# Side-chain swaps in a minibinder against a Pseudomonas CdiI protein

The starting design is a 68-residue, four-helix minibinder that lays its first helix against the target, a CdiI immunity protein domain-containing protein from Pseudomonas.

Target sequence: MLKWPLFDLPFEPLLSYWLGGISTYDLEDTLGVTLSAYDPNNKDDRERIIKGFLLNDFDDLTYRHRYLMFKVLEEALKLPDFDFSTQFESDYDANTSMAWDETEIDDPRGFFEDIYKLASEEWKADLHKASLEDQSTW

Starting binder: SEEERKLLVFIFILNTLTPKQRRDTISRLSDAELEIFKRAVEAAGDPSFQAVMDTIERVMAENAAAAQ

A model of the two together, with the target as the first chain:
């Protein structure tokens, strides 16, 4: 079972992990201000958001971790009725607040499709290497 | 350092979880891991990590009570 790099703890990613870099709870005056300069519904800005704030967080994990992150997204996208807008909802009881909530993202599924496309391009070698391995031995 | 960056990734991901998911995740850490993680969050000194710090402290208090 794949573990976190520094802990004897199973790495079992959730779809929400993808948006960690744009979670602004208690970061409104810093990360929130920085992100406010971007329009998540503009094609070029969305790519900058994904590459600059989402994908690079996983550079500090291993290629196997990136593969599991990719697979959880891939499996969610296979579900035609899955509601991706839920991933942008703020929940003050859960101490989560997104840079843009579900009313501000025009196409939440499309946002995750863009993550998928950009991750498949940037992590191409990593994903290929991991796909050739027996993941049950991780 | 790379170790510090791995800790930051862990912290950022915990911030995306519900309170239950965060507590469940942190409660699976060993006492030694909890001490290392707590010290790293304290050394960061960033108030944005307060939800994570509160969860660590709650789990440590619960573990101490169970060990009486």
């Amino acid at each position: 079972m794949l573990k976190w790099p520094l802990f004897d703890l199973p790495f079992e990613p959730l779809l929400s992990y993808w948006l960690g870099g744009i979670s602004t709870y208690d970061l409104e005056d810093t990360l929130g201000v920085t992100l406010s300069a971007y329009d998540p519904n503009n094609k070029d800005d969305r790519e900058r958001i994904i590459k600059g704030f989402l994908l690079n967080d996983f550079d500090d994990l291993t290629y196997r971790h990136r593969y599991l992150m990719f697979k959880v997204l891939e499996e969610a996208l296979k579900l035609p009725d899955f509601d991706f807008s839920t991933q942008f909802e703020s929940d003050y009881d859960a101490n989560t607040s997104m840079a843009w909530d579900e009313t501000e993202i025009d196409d939440p599924r499309g946002f995750f499709e863009d993550i998928y496309k950009l991750a498949s391009e940037e992590w191409k070698a990593d994903l290929h290497k991991a796909s050739l391995e027996d993941q049950s031995t991780w | 350092s790379e170790e510090e960056r791995k800790l930051l990734v862990f912290i950022f991901i915990l911030n995306t979880l519900t309170p239950k998911q965060r507590r469940d995740t942190i409660s699976r850490l060993s006492d030694a891991e909890l001490e290392i993680f707590k010290r790293a969050v304290e050394a960061a000194g960033d108030p944005s990590f307060q939800a994570v710090m509160d969860t660590i402290e709650r789990v440590m208090a619960e573990n101490a009570a169970a060990a009486q």

Binder L7, F10, L29 and F37 gather around a largely hydrophobic target loop carrying W4, L6, F7 and L9. Binder I13 and L17 meet target Y17, while binder R5, K6 and V9 lie by an acidic stretch containing target D57 and D60.

All structures here are predicted, and the binding outcomes are computed from them rather than measured. Each mutant is compared with its parent, the best design up to that point.

## 1. V9K, L17K, S48N

This mutant scores far below the parent. In the parent, binder V9 rests on target D57 and L61, L17 on target Y17, and S48 on target L27. The mutant cannot be placed reliably, so its contacts are unknown. Putting charge at two hydrophobic contacts may be costly, but no single swap can be blamed.

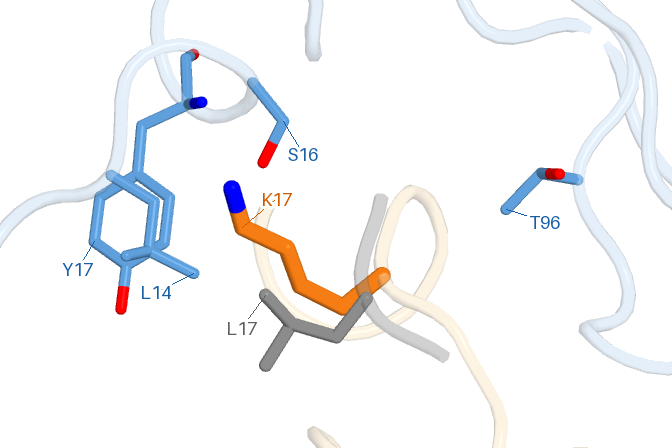
L17K overlaid on the parent's pose near target L14, S16 and Y17, with the old side chain gray, the new one orange and target residues blue. Dashes in these pictures mark polar contacts in a single prediction; the text counts only contacts that most of the models share.

## 2. F10Y, F12W

Predicted binding is sharply reduced, and no dependable pose emerges. The parent's F10 nestles among target W4, F7 and L9, whereas its F12 only grazes target G20. Tyrosine would bring a hydroxyl into greasy surroundings, and tryptophan would need extra room. Either could be the problem.

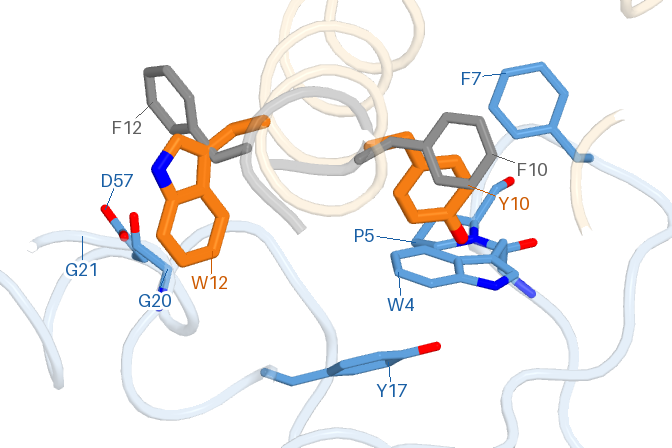
F10Y and F12W overlaid on the parent's pose, with target W4, F7, G20 and D57.

## 3. L7F, F10M

The pair ranks far lower than the parent. Binder L7 normally lies against target L6 and F7, so both swaps alter the surface facing the same loop. A rigid ring at position 7 might crowd it, but the mutant's placement is uncertain and the two effects cannot be separated.

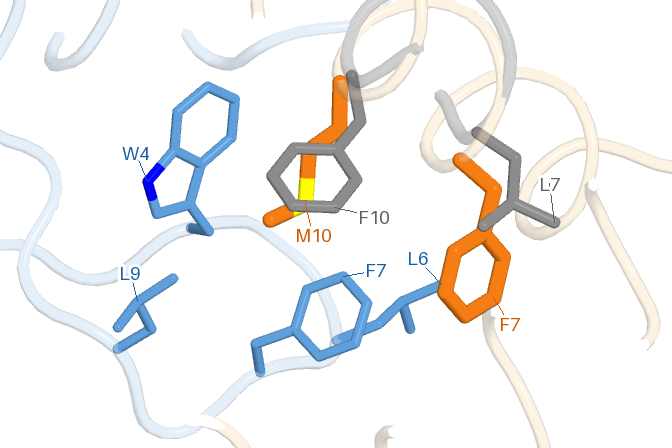
L7F and F10M beside target W4, L6, F7 and L9.

## 4. N15D, L17Y, E33G

These swaps are predicted to impair binding severely. In the parent, N15 makes only glancing contact, L17 leans on target Y17, and E33 touches target F7 while hydrogen-bonding to the backbone of target D8. Glycine removes that side chain and tends to loosen helices, which is one plausible cause. There is no trustworthy mutant pose to check it against.

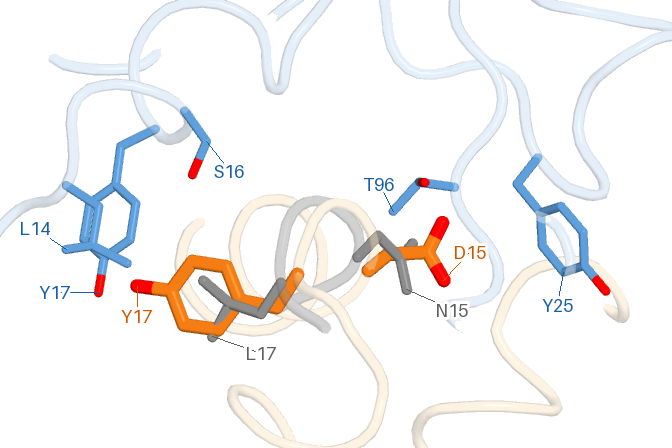
N15D and L17Y superimposed on the parent's pose near target S16, Y17, Y25 and T96.

## 5. F37Y

This single swap is predicted to make the design bind much more weakly. Binder F37, in helix 3, sits against target F7, and adding just a hydroxyl leaves the complex without a convincing arrangement. The likely reading is that this spot has little room for a longer, polar-tipped ring, or no partner for its hydroxyl.

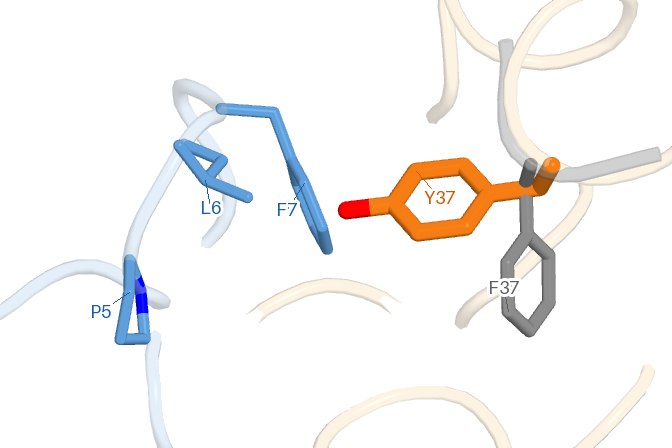
F37Y next to target P5, L6 and F7.

## 6. I13W, E33H

The mutant ranks far lower, with no reliable pose. The parent's I13 fits against target W4 and Y17, where a bulky indole could clash. Histidine at binder position 33 may also fail to reproduce glutamate's hydrogen bond to the target D8 backbone.

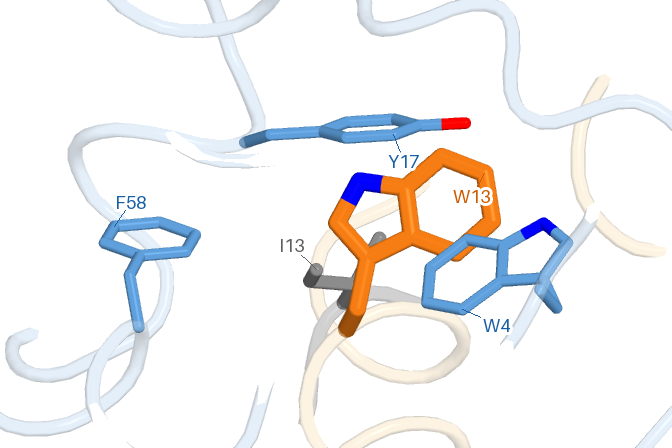
I13W laid onto the parent's pose among target W4, Y17 and F58.

## 7. E3D, E33L, A51K

Predicted binding is greatly reduced, so the starting design remains the parent. Its E3 touches target L6, and its A51 touches target N95. The swaps shorten the first, add bulk and charge to the second, and leave position 33 with a side chain that cannot hydrogen-bond. The modelled complex is too uncertain to show which matters.

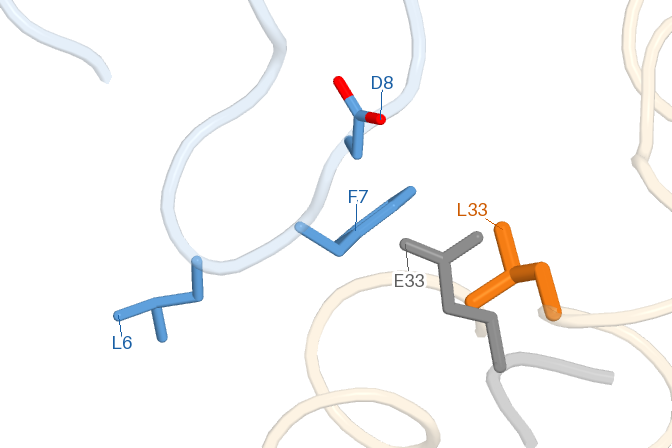
E33L alongside target L6, F7 and D8.

## 8. F12K

This mutant scores far above the parent. Where phenylalanine merely brushes target G20, lysine settles against G20 and D57 and forms a salt bridge with D57. Binder T16 also gains a hydrogen bond to target S16. Lysine probably suits the site because it replaces a poorly used ring with a flexible chain that can reach an acid. F12K is carried forward.

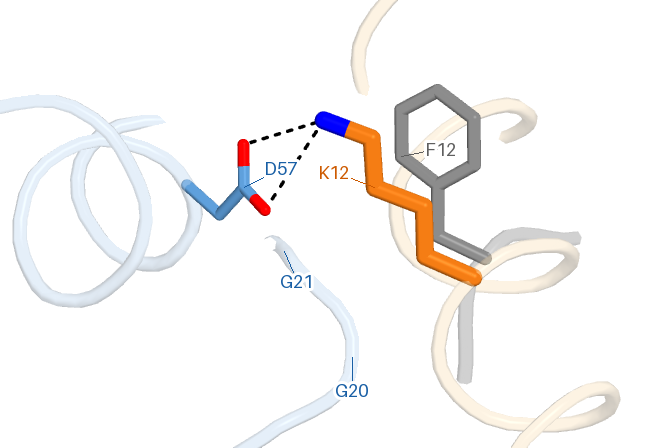
F12K with target G20, G21 and D57.

## 9. L29V, F37M

Against the new parent, predicted binding is much reduced. Both positions keep their partners: V29 still meets target F7 and L9, and M37 still meets target F7. Elsewhere, binder A51 gains contact with target N95, but L7 leaves target L6 and T16 loses its hydrogen bond to target S16. The shorter, branched valine might shift the fit, although the local contacts do not explain so large a drop.

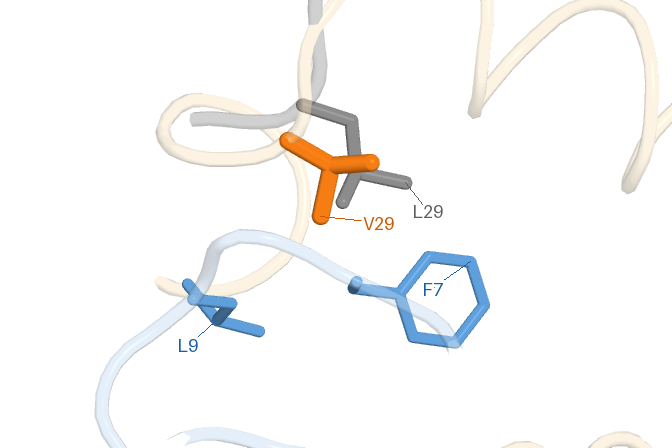
L29V beside target F7 and L9.

## 10. V9A, S48R

The double swap scores far below the parent. Binder V9 contacts target D57 and L61, but alanine touches D60 instead. Binder S48 lies against target D26 and L27, whereas arginine hardly reaches L27.

Binder T16 and P19 pick up contacts, while E3, L7 and K12 lose theirs with target L6, F7 and G20, respectively. This suggests that helix 1 sits differently, which either swap could cause.

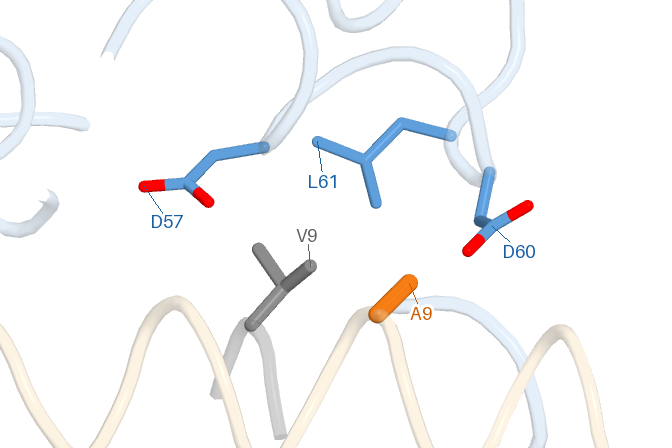
V9A near target D57, D60 and L61.

## 11. I13K, R22V

This design is predicted to bind far more weakly. Binder K13 keeps isoleucine's contacts with target W4 and Y17, and adds contact with F58, a hydrogen bond to the Y17 backbone and a salt bridge with D57. However, binder V9 and K12 no longer nestle against D57, and K12 also leaves target G20. Binder V22 loses arginine's faint touch on target A94 and N95.

The second lysine may compete with its neighbors for D57 while partly burying a charge among aromatic rings, though R22V could contribute too.

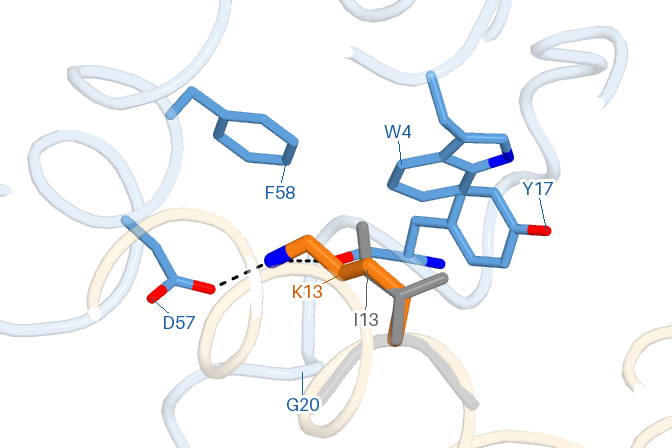
I13K among target W4, Y17, D57 and F58.

## 12. E2Q, I13A, I36M

Predicted binding is improved. Binder A13 retains contact with target W4 and Y17 despite its size, and M36 reaches target F7, where isoleucine has no lasting contact. Binder V9 additionally meets target F58, while position 2 has no consistent partner before or after.

Alanine may let helix 1 settle closer as methionine extends the hydrophobic surface, but neither effect is isolated. All three swaps pass into the parent.

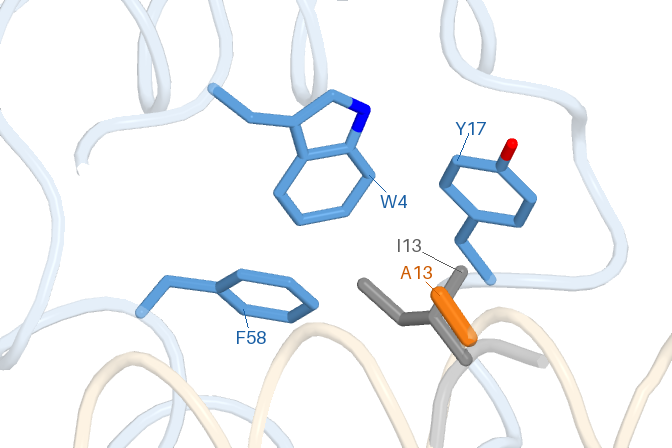
I13A with target W4, Y17 and F58.

## 13. F10M, F37L

The pair ranks higher, and both swaps are kept. Binder M10 holds on to target W4 and F7 but gives up L9, and L37 preserves the contact with target F7. Binder M36 now also reaches target L6, and S48 meets target T24. Meanwhile, binder R22 loses a hydrogen bond to the target A94 backbone, and R28 loses both its contact with target P10 and its salt bridge with target E12.

Two pliable aliphatic side chains may fit around target F7 better than two rings. F10M also appears in mutant 3, so its effect there was either outweighed by L7F or dependent on its neighbors.

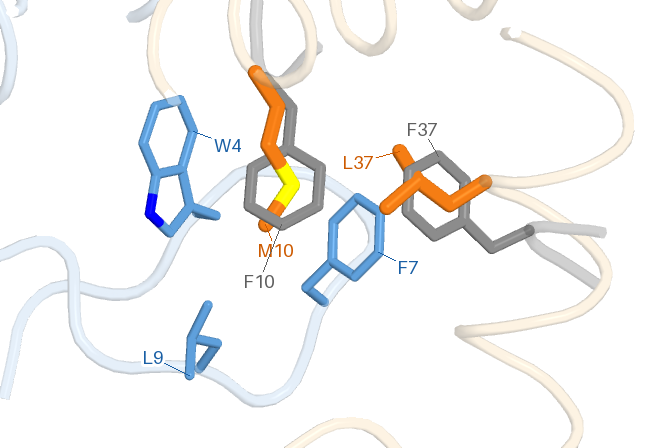
F10M and F37L around target W4, F7 and L9.

## 14. P19R

Predicted binding is essentially unchanged. Binder P19, in helix 2, only skims target D91, while arginine hydrogen-bonds to the backbone of target D93. That bond may barely repay the cost of ordering a long side chain and displacing water. The parent keeps proline.

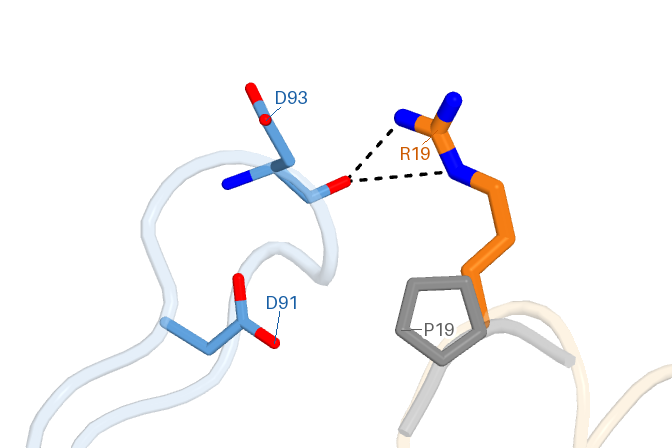
P19R near target D91 and D93.

## 15. R5Y, A13T, R22Y

Together these are predicted to impair binding heavily, and the binder has no well-defined placement. The parent's R5 forms a salt bridge with target D60, which tyrosine cannot make. Threonine would put a hydroxyl against target W4 and Y17, while the parent's R22 only brushes target A94 and T96. The first two swaps look the likelier causes, but that is an inference.

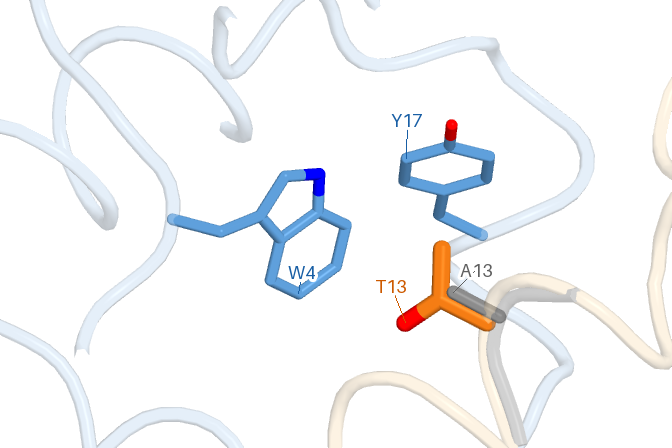
A13T overlaid on the parent's pose beside target W4 and Y17.

## 16. K6Q

This mutant scores about level with the parent. Like lysine, binder Q6 lies against target P5 and D60, and it adds a hydrogen bond to the D60 backbone. Positive charge seems dispensable here, perhaps because binder R5 already pairs with that acid. The swap is not carried forward.

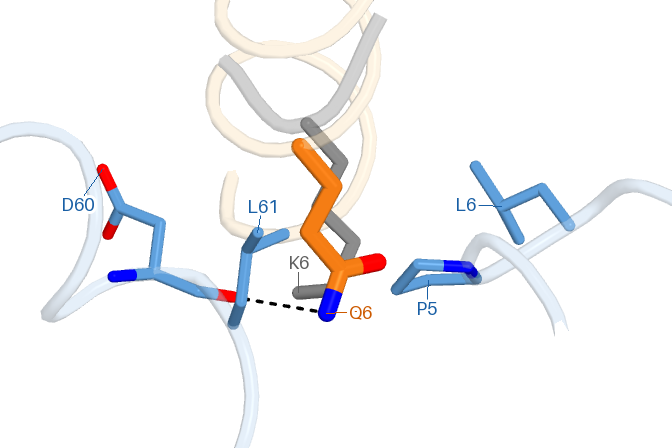
K6Q with target P5, L6, D60 and L61.

## The overall best and what the target wants

Mutant 13 is the overall best and ranks far higher than the start. It carries E2Q, F10M, F12K, I13A, I36M and F37L, and its interface is predicted with confidence.

Its sequence: SQEERKLLVMIKALNTLTPKQRRDTISRLSDAELEMLKRAVEAAGDPSFQAVMDTIERVMAENAAAAQ

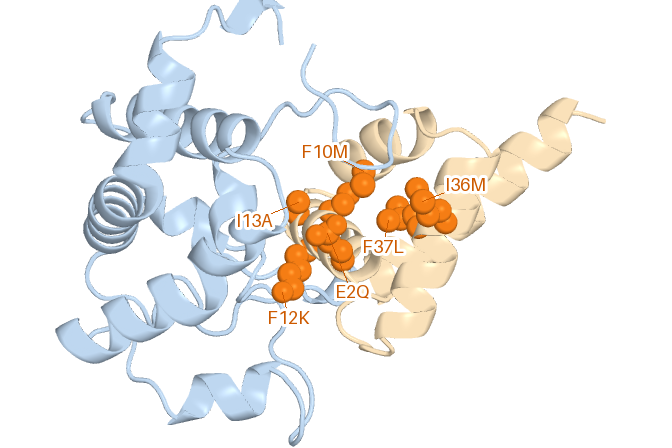
The whole final complex, with the target pale blue, the binder pale orange and side chains that differ from the start as orange spheres.

The predictions favor a hydrophobic cradle around target F7, built from binder L7, M10, L29, M36 and L37, with E33 hydrogen-bonding to the target D8 backbone. Tyrosine at binder position 37 is strongly disfavored. Every mutant replacing binder L7, L29 or E33 also ranks far lower, though always with other swaps present.

At the target's acidic patch, the predictions favor well-placed positive charges. Binder K12, paired with target D57, has the clearest support, and binder R5 pairs with target D60. Between them, binder V9 supplies compact hydrophobic contact with target D57, F58 and L61.

Around target Y17, the favored arrangement is a small nonpolar residue at binder position 13, leucine at 17, and T16 hydrogen-bonding to target S16. Combinations that put large aromatic, polar or charged side chains at 13 or 17 fare poorly. Binder positions 6 and 19 tolerate the polar swaps tried, but an extra hydrogen bond at either brings no clear predicted gain.